# Editing an antibody Fv against a RidA family protein

The target was a RidA family protein from Actinomycetota, possibly a single domain of it.

Target sequence: MTGPAGDPGEVPPPVLRHASGGPWEDRFGYSRVVRSGPLAVTAGCTAVVDGMLRHPGDAAGQARVAFRTALAALAAVGITAERVVGSRMYVVDPADAEAVGDVHAEVFGDVRPAATMVVVAALLDPGMRVEVELTAWA

Starting Fv: VH: QVQLVQSGAEVKKPGSSVKVSCKASGGSFTKSAIHWVRQAPGQGLEWIGRIFPRTGKTNYNQKFKGRATITADKSTSTAYMELSSLRSEDTAVYYCARNDVLEIGVLDYWGQGTLVTVSS VL: QIQLTQSPSSLSASVGDRVTITCSASSSVRDIYWYQQKPGKAPKAWIYETSNLESGVPSRFSGSGSGTDYTLTISSLQPEDFATYYCQQDNSYSSTFGGGTKVEIK

Numbering is sequential along each chain. The site had a loop running from target L53 to D58, a helical stretch presenting the basic R64 and R68, and another presenting the acidic D102, E106 and D110. All structures and binding changes came from computational prediction, and none was measured in the lab.

## Round 1: light-chain S to Q at position 92

Honestly, this mutant looked like a step backward in the prediction. Light-chain S92, in CDR-L3, had hydrogen-bonded to target D58 and the backbone of G61. Glutamine could not be placed reliably, so poor accommodation of its extra length was only a guess. The starting design remained the running best.

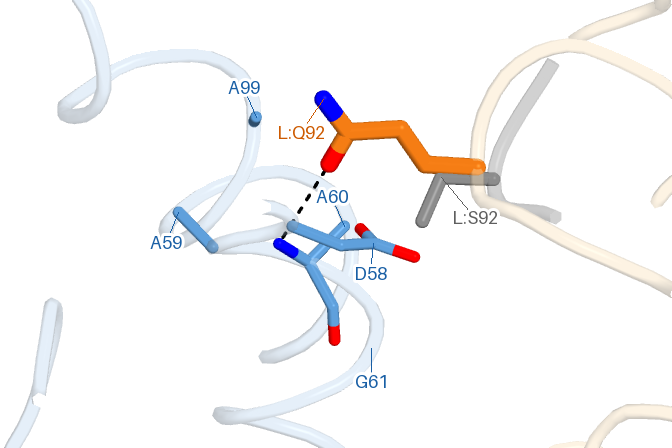
Light-chain S to Q at position 92 near target D58 and G61, with the old side chain gray, the new one orange and target residues blue. These views use one predicted model apiece and draw its polar contacts as dashes; the discussion ignores those that don't recur across predictions.

## Round 2: heavy-chain R to Q at position 54

Predicted binding rose with this edit, and it was carried forward. The CDR-H2 arginine had formed a salt bridge with target D110 and hydrogen bonds to the backbone of E106 and V107. Glutamine kept only the packing against target E106 and G109, so the contacts did not explain the gain.

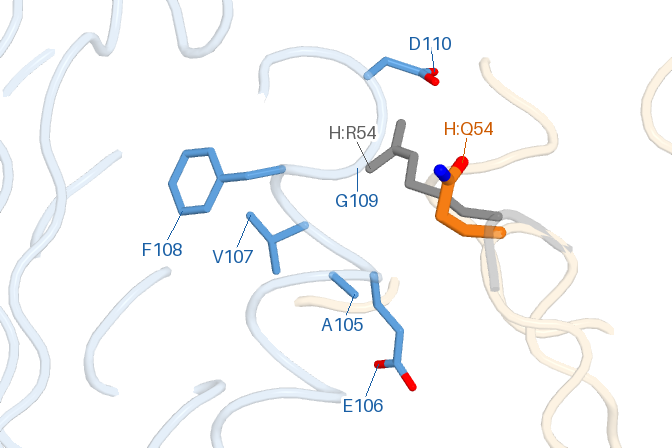
Heavy-chain R to Q at position 54, with target E106, V107, G109 and D110.

## Round 3: heavy-chain F to Y at position 52 and V to I at position 101

Against the running best, the pair was predicted to bind better, and both edits stayed. Heavy-chain Y52 preserved the ring's packing on target R64 and E106 and added a hydrogen bond to R64, presumably through its hydroxyl. In CDR-H3, I101 did what valine had done, lying against target E106 and V107 while its backbone bonded to R64. Heavy-chain L102 lost touch with target V107. The new bond was a plausible cause, but neither edit was tested alone.

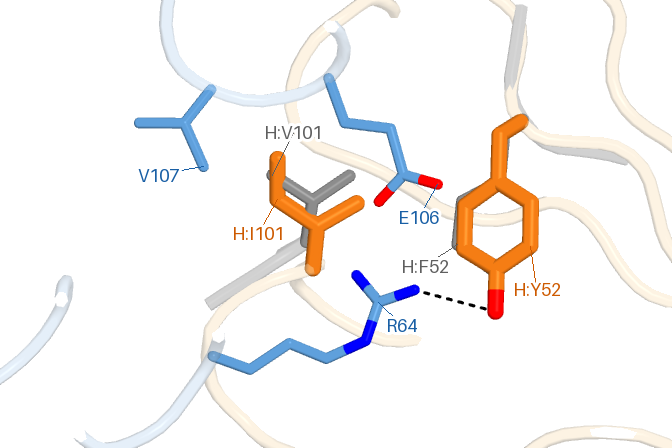
Heavy-chain F to Y at position 52 and V to I at position 101, with target R64, E106 and V107.

## Round 4: light-chain D to S at position 31

This variant was expected to bind the target worse, so aspartate stayed. Light-chain D31, in CDR-L1, had only grazed target R54, and serine found no consistent partner. Opposite charges attract even without close contact, which may have been what serine gave up.

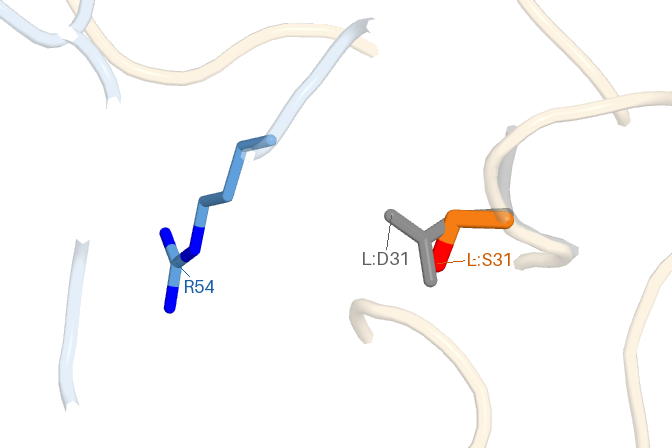
Light-chain D to S at position 31, with target R54.

## Round 5: light-chain N to Y at position 91

The modelled mutant looked like a setback and was dropped. Asparagine had brushed target D58, whereas tyrosine packed against P56 and bonded to its backbone. Next door, however, light-chain S92 lost its hydrogen bond to target D58, a loss that perhaps outweighed the new contacts.

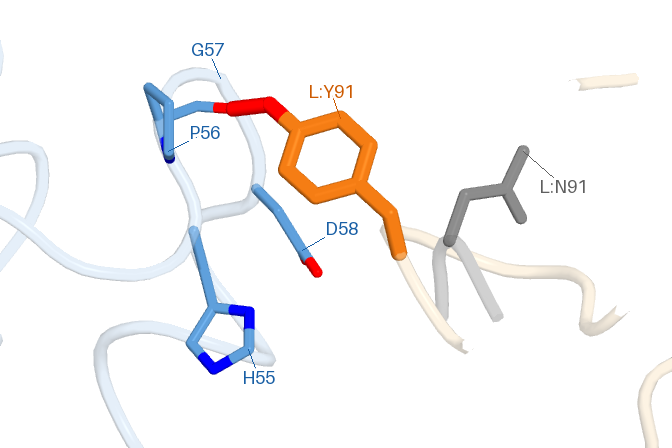
Light-chain N to Y at position 91, with target P56 and D58.

## Round 6: light-chain E to Y at position 49 and S to K at position 92

Computed binding dropped sharply, and neither edit was kept. Light-chain E49, in CDR-L2, had made a salt bridge with target R54, and light-chain S92 had bonded to target D58. The placement of both replacements was uncertain. Removing a complementary charge and a small polar contact could each have hurt, but their shares could not be separated.

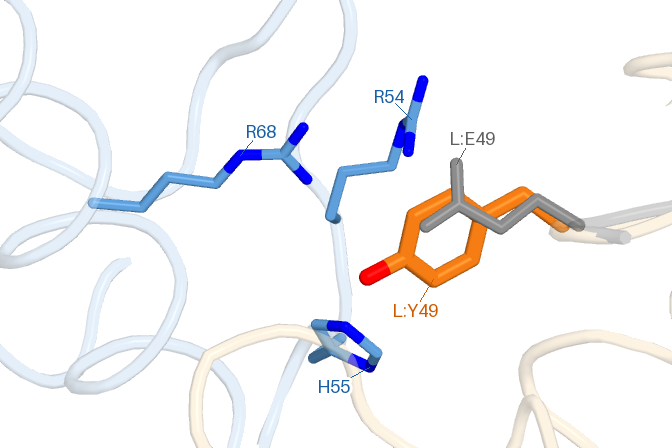
Light-chain E to Y at position 49, with target R54, H55 and R68.

## Round 7: heavy-chain L to I at position 102

Compared with the running best, this prediction came out far worse, and leucine stayed. It had rested against target R64 and R68, with a hydrogen bond from its backbone to R68. Isoleucine touched target R68 and L71 and lacked that bond, while heavy-chain K57 stopped packing against target D102. Branching closer to the backbone may have changed how CDR-H3 sat on the helix.

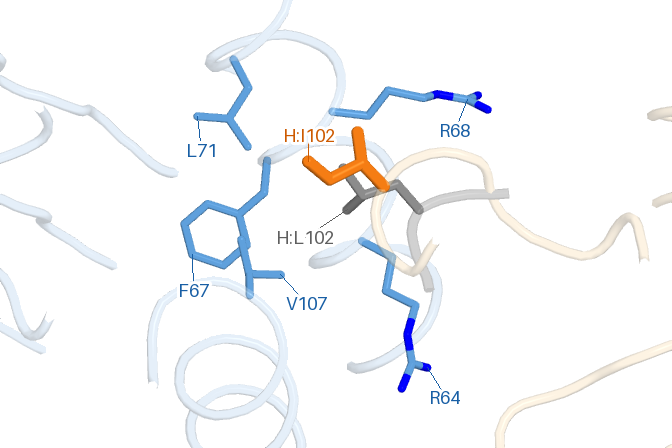
Heavy-chain L to I at position 102, with target R64, R68 and L71.

## Round 8: light-chain S to Y at position 92

Here the story was much weaker predicted binding, and the edit was discarded. Tyrosine gave up serine's bond to target D58, reaching instead to A60 and A99 and hydrogen-bonding to D102. Together with the glutamine and lysine variants, this suggested that the position suited a short side chain able to bond to target D58.

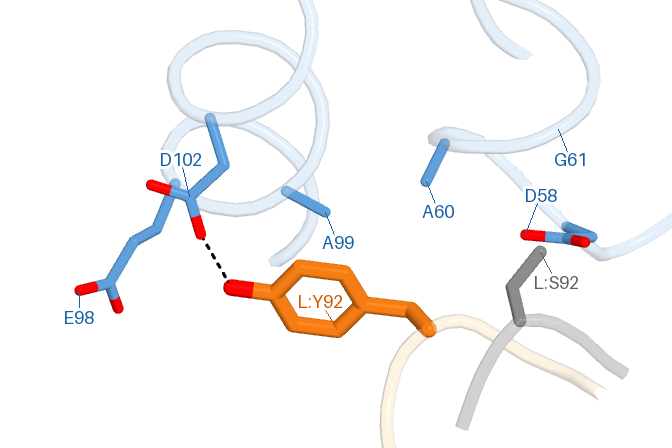
Light-chain S to Y at position 92, with target D58, A60, A99 and D102.

## Round 9: light-chain R to N at position 30

This mutant looked like an improvement in the model and became the running best. Arginine had simply leaned on target H55. Asparagine kept that contact and added a hydrogen bond to the same residue's backbone. A short amide probably fitted this loop better, and shedding a positive charge near target R54 may also have helped.

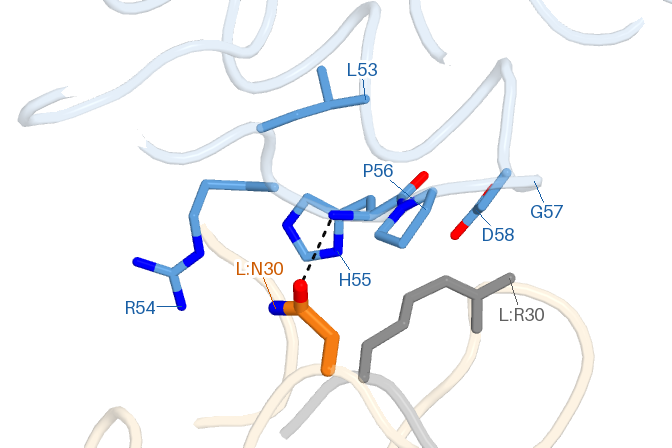
Light-chain R to N at position 30, with target R54, H55 and P56.

## Round 10: heavy-chain L to W at position 102

Predicted binding fell, so leucine was retained. Tryptophan kept the backbone bond to target R68 and spread across F67, R68, L71 and V107, while heavy-chain K31 also reached target V107. Leucine's packing against target R64 was gone, though. Covering more hydrophobic surface apparently did not make up for the altered fit.

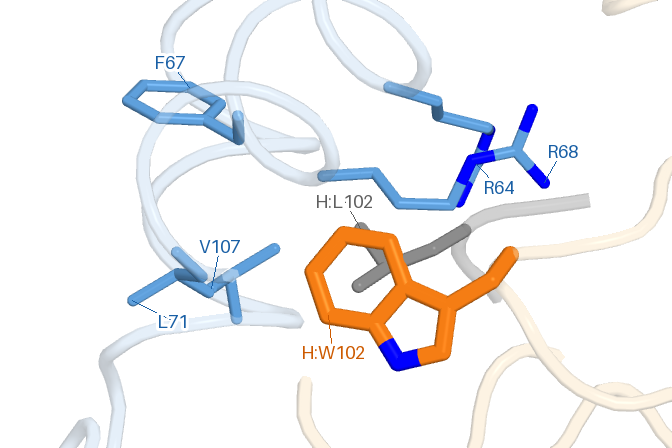
Heavy-chain L to W at position 102, with target F67, R68, L71 and V107.

## Round 11: heavy-chain L to Q at position 102

Set beside the running best, this variant was computed to be far worse and was left behind. Glutamine only skimmed target R68 and L71, without leucine's packing or backbone bond. Its heavy-chain neighbours changed too: I101 lost its backbone bond to target R64, E103 lost its salt bridge to target R68, and I104 traded target H55 for V65. Leucine seemed to help seat the whole loop.

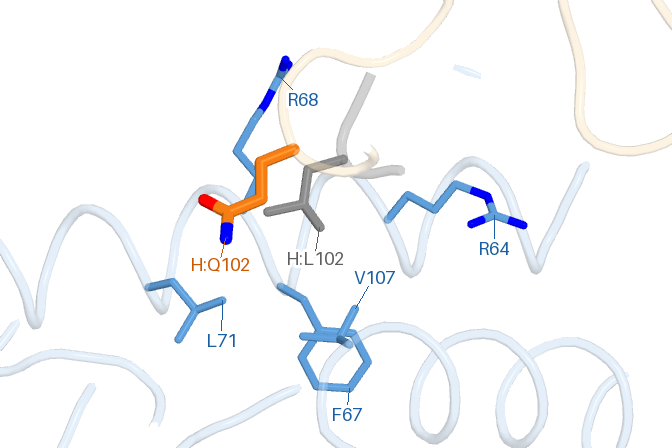
Heavy-chain L to Q at position 102, with target R64, R68 and L71.

## Round 12: heavy-chain E to Y at position 103

The upshot was about the same predicted binding, and the running best stood. Tyrosine lay against target R68 as glutamate had, but without the salt bridge. Heavy-chain L102 exchanged target R64 for L71, heavy-chain K57 lost its packing on target D102, and light-chain N30 lost its bond to target H55. The contacts did not explain why these losses were tolerated.

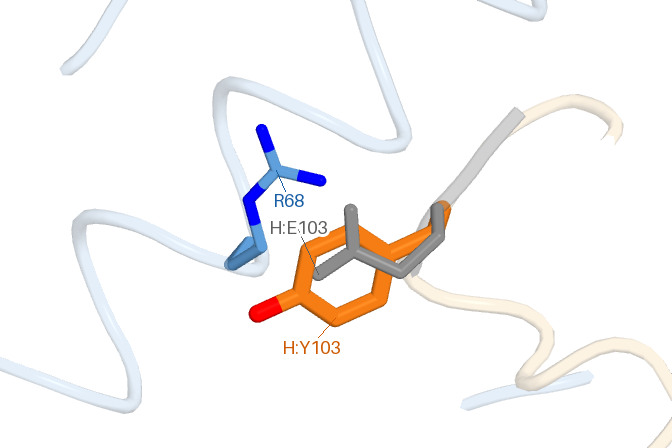
Heavy-chain E to Y at position 103, with target R68.

## Round 13: heavy-chain T to M at position 55 and light-chain Y to R at position 93

Frankly, the prediction looked like a wash, and neither edit was adopted. Threonine had touched target A105 and E106, while methionine touched only A105. Light-chain Y93 had scarcely reached target D58, and arginine made no lasting contact. Heavy-chain L102 again came off target R64, suggesting that this contact alone did not account for leucine's advantage.

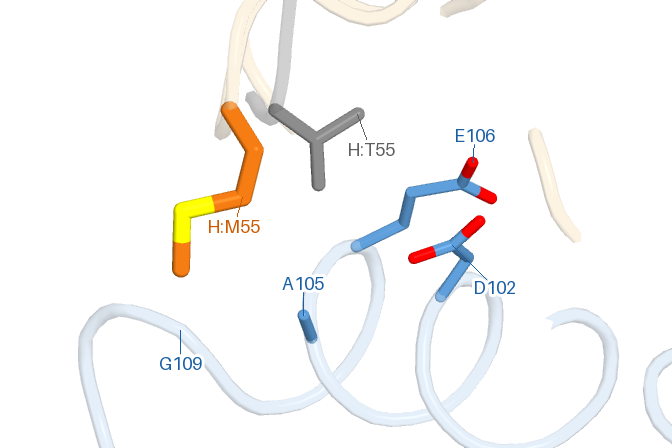
Heavy-chain T to M at position 55, with target A105 and E106.

## Round 14: heavy-chain Y to D at position 52

Modelled binding fell steeply, so tyrosine stayed. It had spanned target R64 and E106 and hydrogen-bonded to R64. Aspartate had no dependable placement, but losing the ring and putting a negative charge near target E106 were both plausible costs.

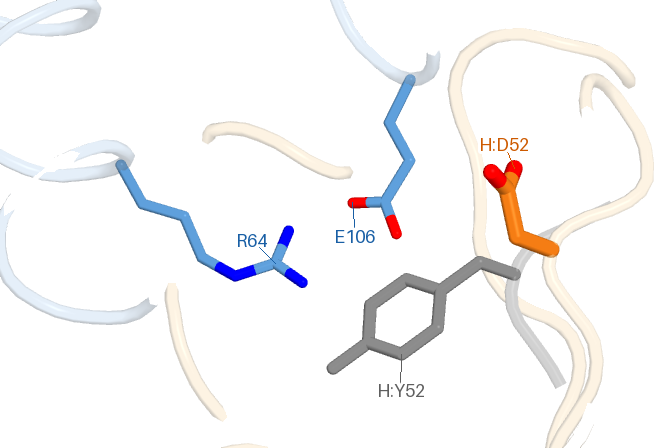
Heavy-chain Y to D at position 52, with target R64 and E106.

## Round 15: heavy-chain Q to N at position 54 and light-chain E to Y at position 49

Relative to the running best, the pair was predicted to bind worse and was not kept. Heavy-chain Q54 had by now acquired a hydrogen bond to target D110. The shorter asparagine still packed against target E106 but bonded to that residue's backbone instead. Light-chain Y49 hydrogen-bonded to target R68, replacing glutamate's glancing contacts with R54 and R68. Heavy-chain L102 shifted from target R64 to L71, and light-chain N30 lost its bond to target H55. Neither edit could be blamed alone.

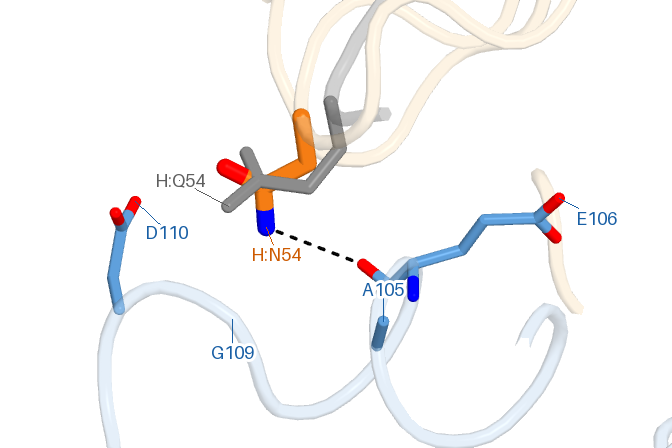
Heavy-chain Q to N at position 54, with target E106 and D110.

## The overall best and what the predictions favored

The best design came from round 9 and carried heavy-chain Y52, Q54 and I101 with light-chain N30. It was predicted to bind far better than the start, with moderate confidence in the modelled interface.

Final Fv: VH: QVQLVQSGAEVKKPGSSVKVSCKASGGSFTKSAIHWVRQAPGQGLEWIGRIYPQTGKTNYNQKFKGRATITADKSTSTAYMELSSLRSEDTAVYYCARNDILEIGVLDYWGQGTLVTVSS VL: QIQLTQSPSSLSASVGDRVTITCSASSSVNDIYWYQQKPGKAPKAWIYETSNLESGVPSRFSGSGSGTDYTLTISSLQPEDFATYYCQQDNSYSSTFGGGTKVEIK

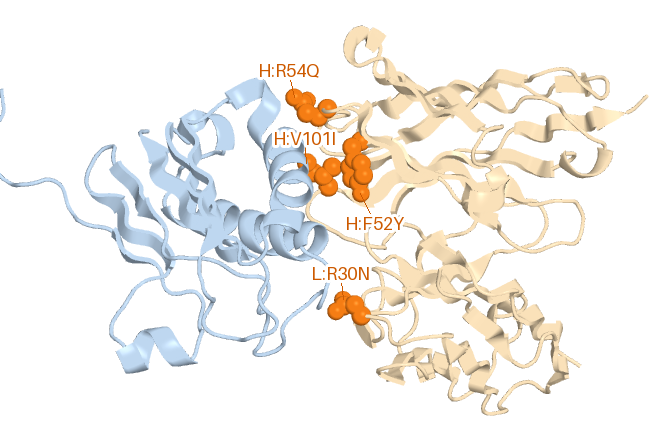
The whole final complex, with the target pale blue, the binder pale orange and side chains that differ from the start as orange spheres.

On the helices, the predictions favored an aromatic ring at heavy-chain 52, between target R64 and E106, and leucine specifically at heavy-chain 102, its backbone bonded to target R68. Aliphatic heavy-chain I101 and I104 supplied packing nearby. Toward the acidic stretch, neutral glutamine was preferred to arginine at heavy-chain 54, while the unedited heavy-chain K57 paired with target D102. Heavy-chain 55 and 103 and light-chain 93 tolerated the replacements tried.

Along the target loop, the predictions favored short polar light-chain residues: N30 for the backbone of target H55, acidic D31 for target R54, and S92 for target D58. They argued against bulk at light-chain 91 or 92, aspartate at heavy-chain 52, and a β-branched, oversized or polar side chain at heavy-chain 102, even when the replacement made new contacts.